# Side-chain requirements of a nanobody against a FabA/FabZ dehydratase

A surface rich in proline and leucine offers a binder few polar side chains to pair with. Recognition must draw on the fit of nonpolar groups and on whatever backbone atoms lie exposed. This was the problem posed by a site of helices and loops on a bacterial beta-hydroxyacyl-(acyl-carrier-protein) dehydratase of the FabA/FabZ family. All structures and binding effects described here came from computational prediction and are plausible estimates rather than measurements.

Target sequence: MDPLKQALELLPHGPEFRFLDRLVSLEPGQRGSGEYTVRGDESFLHGHFPGRPLFPGVLLVEAAAQLAGTVAQSDPLLMPLPGLKLTALRSVKILGTARPGEVIHLEARITGRMGNLVQAEGTARVNGEPRSSRGNGSCERKGGDARRVDAQRRSSGDSGGVRV

Starting nanobody: QVQLQESGGGLVQAGGSLRLSCAASGRTFNLFRMGWYRQAPGKERELVATIVFNVIIYYADSVRGRFTIARDNAKNTVYLQMNSLNPEDTAVYYCNAFSWVGASFYVDQYWGQGTQVTVSS

The predicted pose of the binder on its target:
């Protein structure tokens, strides 16, 4: 059994919007890497584009942000931030797309923390088609970068739950 | 809302063992982090052990090698096996958990009422 697979089920996103289906590495609070395989039957591919499914470029940014948030909230020595939202994106370049059968390789690194603000860098890359499915060579394509994840801390007066 | 109930505390002689349990009830889906803190008289509450995402396990240096944390996700229960206890382990032990609330990594925190562990010389 892969213990990192169980970690994926504890992410706050439901399976239809979770763009991590494998965690490759996780250095708590510092960096992580993961993968998402585009299956072709994802509901959002029905309209993007009919007859020619292509993984939307903006969802590459979301995938990297999901990994970054996972990394940010994974540090056992820190209290989790009560409300971690993606509030800003900087220096985003979307250089390509992914097709059904292709694997999106994700990396995220926490670059700073200032009070309730978390900054991160992320990348999404497409390294071509899976070896087992085609038997051909591979090609490398870069996805977009997600450079920043900002957090908005919920004050005790604004939130439910118990705080220390 | 999540309620945490600790059990398993008590009086034990030095060198002995105890196993603490903490059962979570209520809306317990998405408990991504559970753990144990302790507070000795006159001291601040300190982290003892925690499990994050079921794969990241941390132990305070003072308990590493003697304590083992484990989680049963089906029962939403976390355990702390405490071996080779010494008097410095005397404290109230608190269960702690975090859940996702809503979208975008919102988090609520929960504490149990605590269970006393007393280690006699």
């Amino acid at each position: 059994m892969d213990p990192l697979k169980q970690a994926l089920e504890l992410l706050p996103h439901g399976p239809e919007f979770r763009f991590l289906d494998r965690l490759v590495s996780l250095e708590p609070g510092q960096r992580g890497s993961g993968e998402y395989t585009v299956r072709g039957d994802e509901s959002f591919l029905h309209g993007h584009f009919p007859g020619r499914p292509l993984f939307p470029g903006v969802l590459l940014v979301e995938a990297a942000a999901q990994l970054a948030g996972t990394v940010a909230q994974s540090d056992p020595l820190l209290m989790p931030l009560p409300g971690l939202k993606l509030t800003a994106l900087r220096s985003v370049k979307i250089l390509g797309t992914a097709r059904p059968g292709e694997v999106i390789h994700l990396e995220a690194r926490i670059t700073g923390r200032m009070g309730n603000l978390v900054q991160a860098e992320g990348t999404a890359r497409v390294n071509g088609e899976p070896r087992s499915s085609r038997g051909n060579g591979s090609c490398e394509r870069k996805g977009g970068d997600a450079r920043r994840v900002d957090a908005q801390r919920r004050s005790s007066g604004d939130s439910g739950g118990v705080r220390v | 809302q999540v309620q945490l109930q600790e059990s398993g505390g008590g009086l034990v002689q030095a060198g002995g063992s105890l196993r603490l349990s903490c059962a979570a009830s209520g809306r317990t889906f998405n408990l991504f982090r559970m753990g144990w803190y302790r507070q000795a008289p006159g001291k601040e509450r300190e982290l003892v052990a925690t499990i994050v995402f079921n794969v990241i396990i941390y132990y305070a240096d003072s308990v590493r090698g003697r304590f083992t944390i484990a989680r049963d996700n089906a029962k939403n229960t976390v355990y702390l096996q405490m071996n080779s206890l010494n008097p410095e382990d005397t404290a109230v032990y608190y269960c702690n958990a975090f859940s996702w609330v809503g979208a975008s990594f919102y988090v609520d925190q929960y504490w149990g009422q605590g269970t006393q562990v007393t280690v006699s010389s």

Residues are numbered sequentially along each chain, without an antibody scheme. In the starting model, R33 of the binder's CDR1 hydrogen-bonded to the backbone of target D75, P76 and L78. CDR2 lay against target A7, L10, T70, S74 and P76, while CDR3 reached target P12, H13 and the loop from M79 to K85. All mutations were in the binder, and each mutant was compared with its parent, the best design up to that point.

## V52G + F98L

This pair was predicted to be severely damaging. In the parent, V52 of CDR2 rested on target S74 and P76, and F98 of CDR3 covered target M79 and P80. The mutant could not be placed reliably on the target. Both mutations reduced nonpolar surface, but their shares of the loss could not be separated.

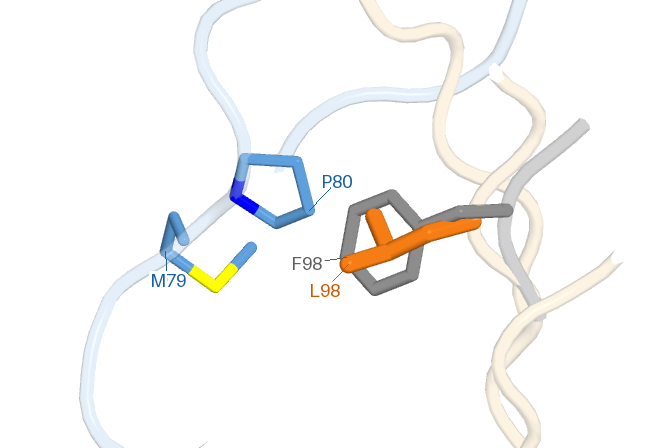
F98L beside target M79 and P80, with the mutant overlaid on the parent's pose, the old side chain gray, the new one orange and target residues blue. In every panel, a dashed line is a polar contact in that particular model; only those that persist from model to model count as bonds in the text.

## V52H + V107W

Much worse binding was predicted for V52H + V107W, which also lacked a dependable pose. V107 of CDR3 had lain against target P80 and P82 and formed a main-chain hydrogen bond with P82. Two compact valines had become aromatic rings, and either site may have been too confined for the change.

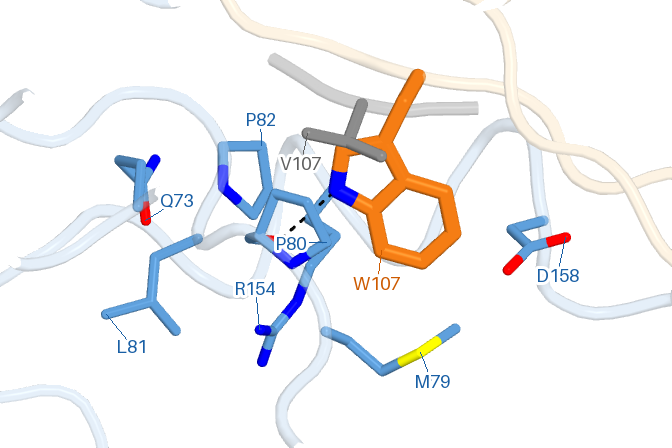
V107W with the surrounding target residues, including P80, L81 and P82.

## F32L + F105G

The F32L + F105G mutant was predicted to bind worse. In CDR1, F32 had covered target P80, whereas leucine only grazed target L10. In CDR3, F105 had contacted target P12, H13, G69 and L84; glycine merely brushed G83 and L84. The main-chain bonds from binder 105 to target L84 and from binder V107 to target P82 both disappeared, suggesting that the ring had helped hold CDR3 in place.

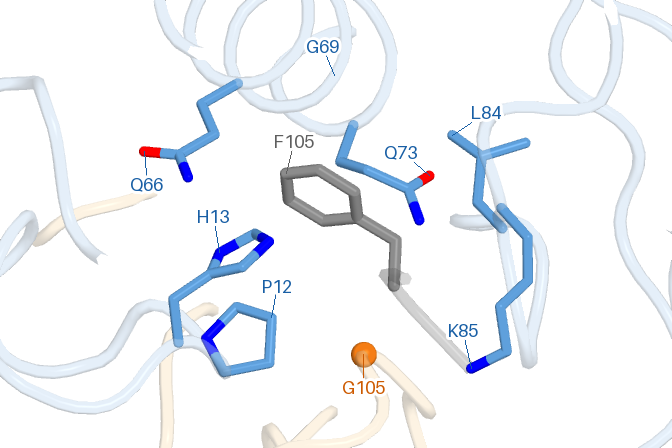
F105G among target P12, H13, G69 and L84.

## Y58R + A103G + Y110H

Together these mutations were predicted to be advantageous, and the mutant became the parent. R58 in CDR2 kept the tyrosine's contacts with target P76 and L77. In CDR3, G103 came lightly against target P12, where alanine had made no lasting contact, and position 110 had no stable partner before or after. Binder N54 exchanged packing on target L10 for a hydrogen bond to Q6. Glycine may have eased the turn of the loop, but these small shifts did not clearly explain the gain.

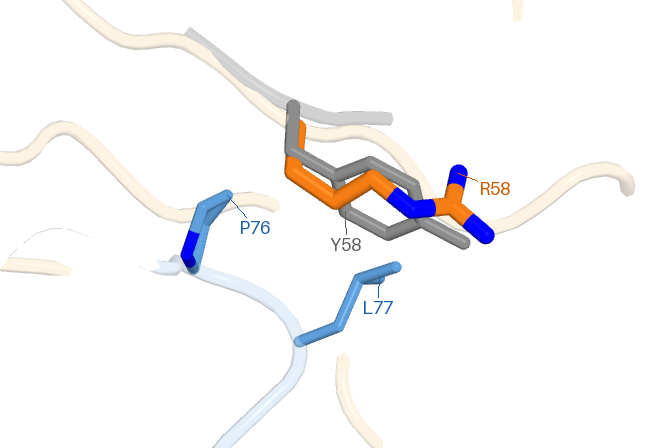
Y58R next to target P76 and L77.

## V55T + F105H

The prediction for V55T + F105H was weaker binding. V55 in CDR2 had packed against target P3 and L4, which threonine only skimmed. H105 retained target P12, H13, G69 and L84, but lost the contact with T70 and the backbone hydrogen bond to Q73 that F105 made in this parent. Both replacements were more polar and probably suited these largely nonpolar contacts less well.

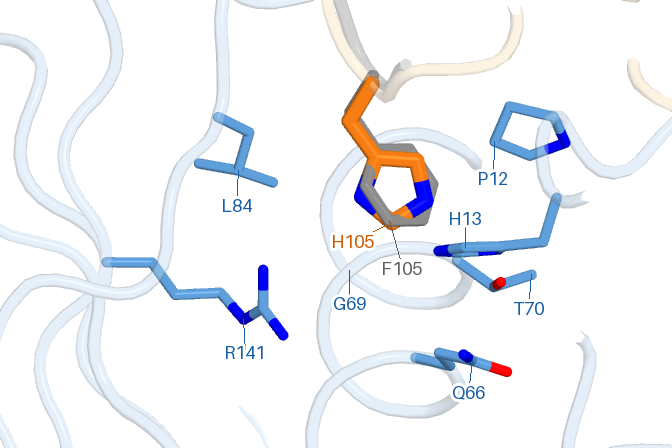
F105H with target P12, H13, G69, T70 and L84.

## L31I + R58Y

This mutant was predicted to bind better and replaced the parent. I31 in CDR1 touched target L10 as lightly as leucine had, and the restored Y58 lay on target P76 and L77. Binder N54 returned from target Q6 to L10. An aromatic ring plausibly suited proline and leucine better than arginine did, although the contacts did not show which mutation helped. A103G and Y110H were retained.

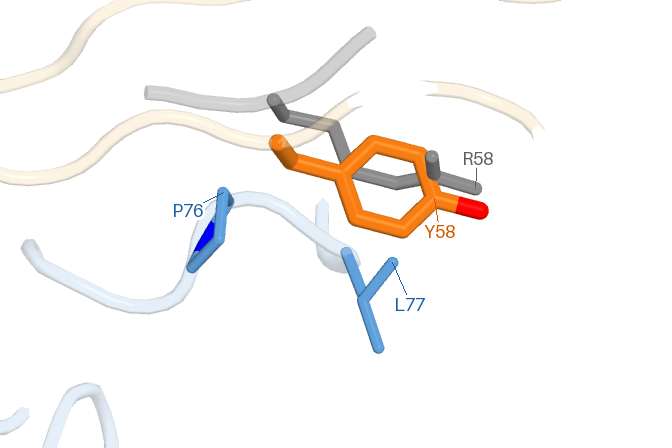
R58Y alongside target P76 and L77.

## Y58I + W100F + F105N

These three mutations were predicted to be highly damaging, and no credible complex emerged. W100 in CDR3 had packed against target P12 and Q73 and hydrogen-bonded to the backbone of L10, a bond that a phenylalanine side chain cannot donate. The rings of binder Y58 and F105 were removed at the same time, so no single loss could be blamed.

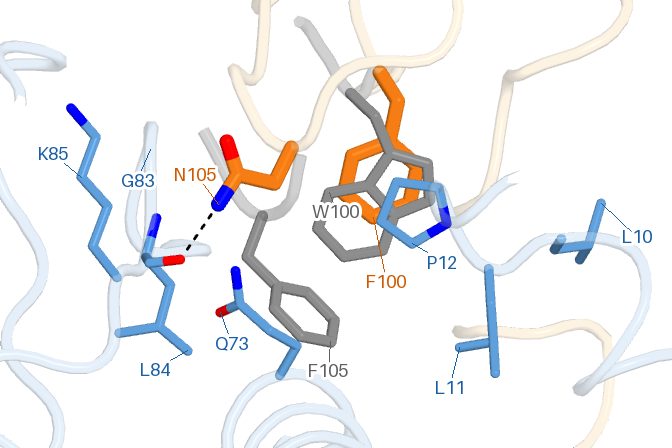
F105N and W100F near target L10, P12, Q73 and L84.

## V52P + W100F + Y106N

Binding was predicted to be far worse with V52P + W100F + Y106N, and the pose was again unresolved. Besides removing the indole NH at 100, the mutations took away the CDR3 tyrosine that lay on target G83 and K85. Proline at 52 could also have distorted CDR2 beside target S74 and P76. W100F recurred here, but its own effect was not isolated.

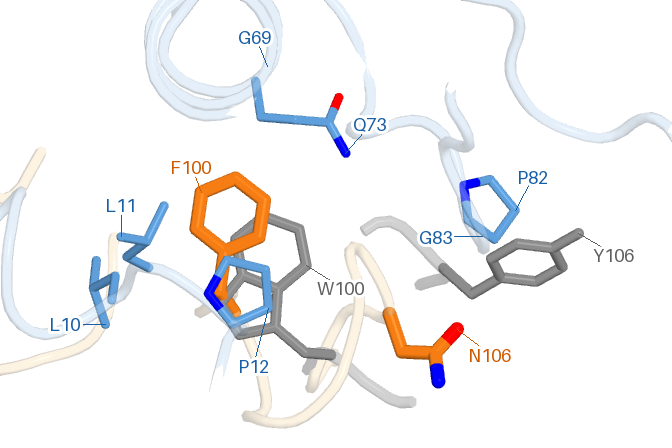
W100F and Y106N near target L10, P12, Q73 and G83.

## F53Y

On its own, F53Y was predicted to be advantageous, and it was carried forward. The CDR2 phenylalanine had sat among target A7, L11, T70 and S74. Tyrosine preserved those contacts, reached target L26 and added a hydrogen bond to the backbone of T70. The gain probably arose because the new hydroxyl found a polar partner at no cost to the packing of the ring.

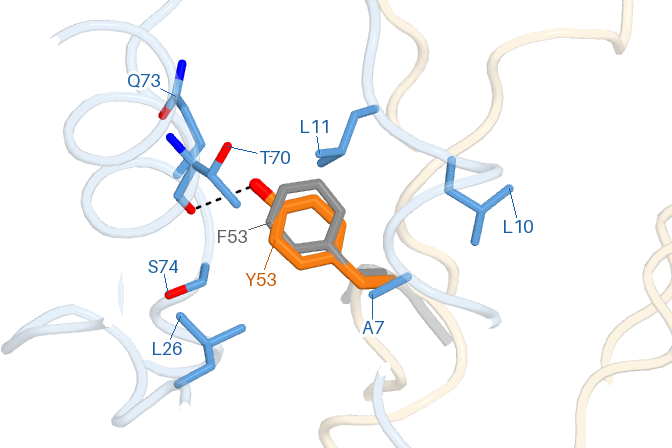
F53Y among target A7, L11, L26, T70 and S74.

## F32P + N54V + G103Q

A large loss of binding was predicted for this combination. P32 left target P80 and only grazed L10. In CDR2, V54 still touched target Q6 but could not make the hydrogen bond that N54 formed in this parent, while Q103 made only slight contacts. Binder W100 lost target Q73, and binder V107 lost its packing on P80. New contacts from binder N30 to target E9, L10 and L11, including hydrogen bonds, evidently did not compensate.

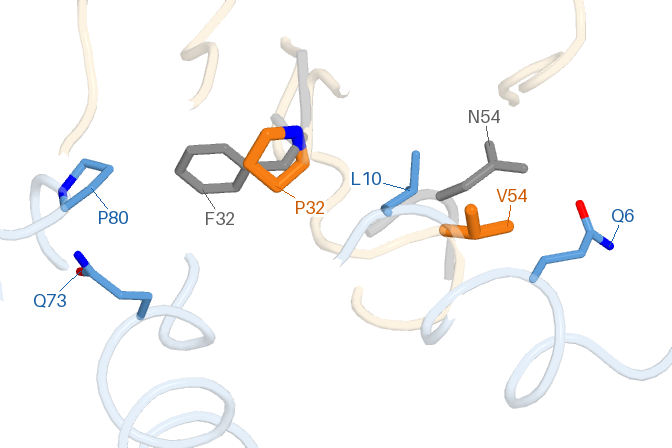
N54V and F32P with target Q6, L10, Q73 and P80.

## F98Y + G103A + Y106D

The mutant carrying F98Y + G103A + Y106D was predicted to bind worse. Y98 kept target M79 and P80, while A103 gave up the glycine's light contact with P12 and H13. D106 stayed on target G83 and gained a hydrogen bond to its backbone, and binder F105 gained packing on Q73. However, the main-chain bond between binder V107 and target P82 was lost, which may have outweighed both additions.

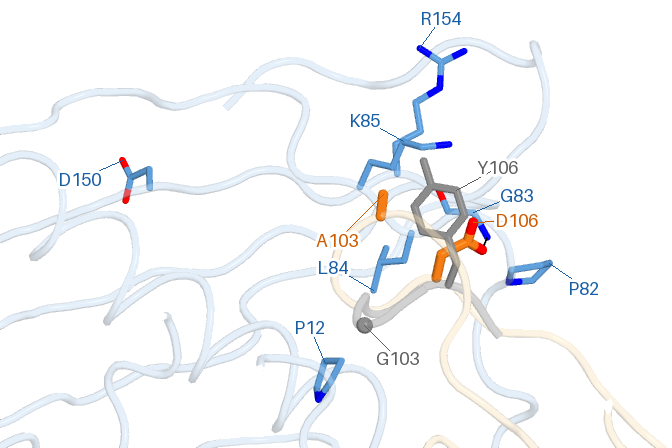
Y106D and G103A with target P12, P82, G83 and K85.

## V52G

V52G alone was predicted to be severely damaging and gave no trustworthy pose. The valine had packed against target S74 and P76, and glycine presumably left a gap there while making CDR2 more flexible. This mutation could therefore have accounted for the result of V52G + F98L, leaving the effect of F98L unknown.

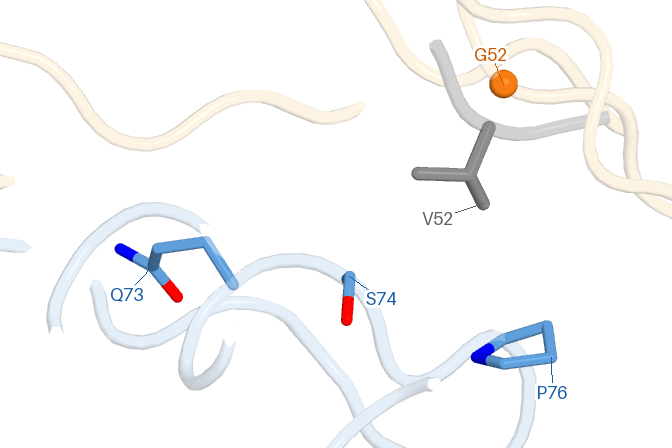
V52G beside target Q73, S74 and P76, with the mutant overlaid on the parent's pose.

## S104F + Y106W

Enlarging these CDR3 residues was predicted to make binding much worse. F104 touched target P12 only slightly, as serine had. W106 extended from target G83 to K85 and R154, but the intervening binder F105 lost target Q66 and T70. The added bulk may have pulled F105 from its seat.

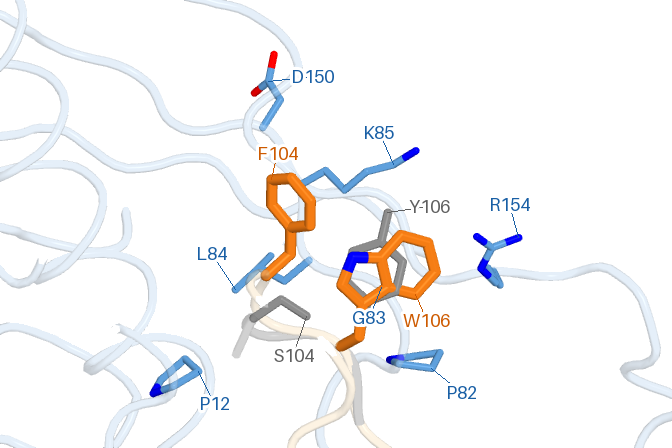
Y106W and S104F near target P12, G83, K85 and R154.

## F32L + F98P

This pair was predicted to be strongly damaging. L32 and P98 both still touched target P80, but position 98 lost M79. Further along CDR3, F105 lost target T70 and its hydrogen bond to Q73, and V107 lost its bond to target P82. Proline near the base of the loop may have altered its whole course, although F32L could also have contributed.

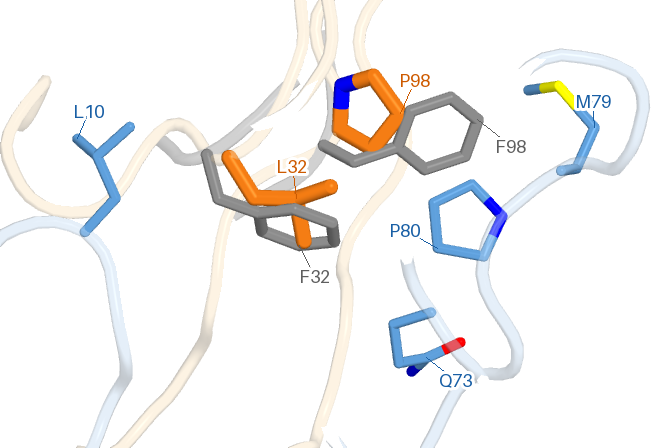
F32L and F98P with target L10, Q73, M79 and P80.

## N54E + G103A

Far weaker binding was predicted for N54E + G103A. E54 lay on target L10 instead of hydrogen-bonding to Q6, A103 withdrew from target P12 and H13, and binder Y53 lost target L26. A carboxylate beside leucine may have been costly. The lost hydrogen bond seemed an insufficient explanation, since an earlier improved mutant had also lacked it.

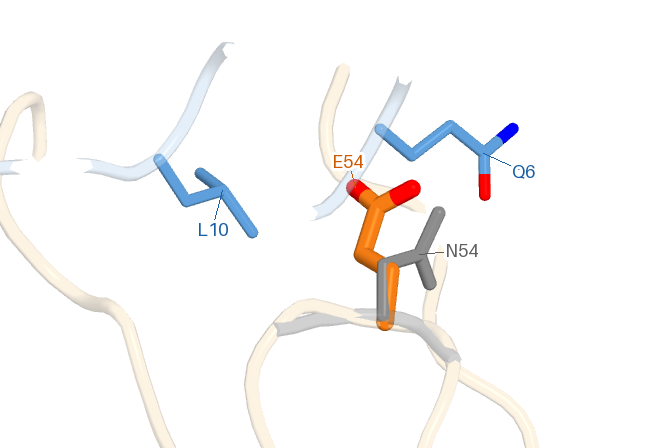
N54E near target Q6 and L10.

## W100M + V107T

The W100M + V107T mutant was predicted to bind much worse. Methionine packed on target L11 and P12 but lost Q73 and the hydrogen bond to L10. T107 bonded to the backbone of target L81 in place of the valine's contacts with P80 and P82. Binder F105 also lost its bond to target Q73, while V55 gained contact with P3. CDR3 appeared to have loosened on both sides of its tip.

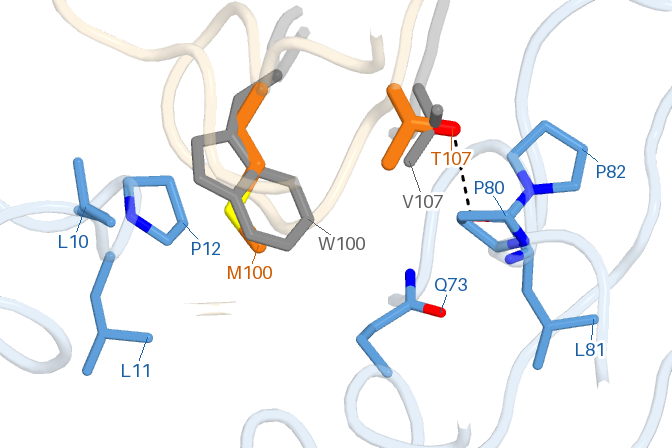
V107T and W100M with target L10, P12, Q73, P80, L81 and P82.

## The resulting design and the preferences of the site

The best design carried L31I, F53Y, A103G and Y110H. It had a confidently modelled interface and was predicted to bind far better than the starting nanobody.

Final sequence: QVQLQESGGGLVQAGGSLRLSCAASGRTFNIFRMGWYRQAPGKERELVATIVYNVIIYYADSVRGRFTIARDNAKNTVYLQMNSLNPEDTAVYYCNAFSWVGGSFYVDQHWGQGTQVTVSS

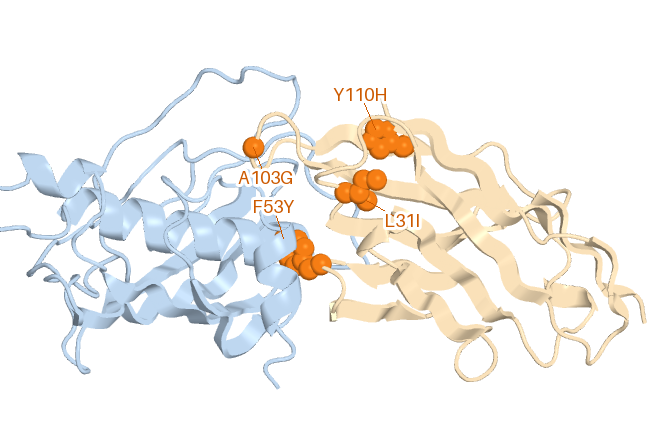
The whole final complex, with the target pale blue, the binder pale orange and the side chains that differ from the start as orange spheres.

The predictions favored nonpolar packing combined with hydrogen bonds to the target's backbone. In CDR2, this meant a compact valine at 52 against target S74 and P76, and tyrosine at 53 bonding to target T70. These were the only preferences supported by single mutations. Binder T50, I56 and Y58 also surrounded target P76, and R33 bonded to the backbone of that loop, although T50, I56 and R33 were never varied.

Combined mutations suggested keeping phenylalanines at binder 32 and 98 over target P80, and tryptophan at 100 to bond to the backbone of target L10. They also favored phenylalanine at 105 between target P12 and L84, and valine at 107 with its main chain paired to target P82. The best design had small or moderate side chains at 54, 55 and 103, namely asparagine, valine and glycine, with tyrosine at 106.

The predictions argued against glycine at 52 and, less directly, against proline at 32, 52 or 98, smaller or more polar residues at 100 and 105, and added bulk around the CDR3 tip. New contacts did not rescue mutants that disturbed existing ones, whereas the clearest predicted gain added a hydrogen bond while leaving the packing intact.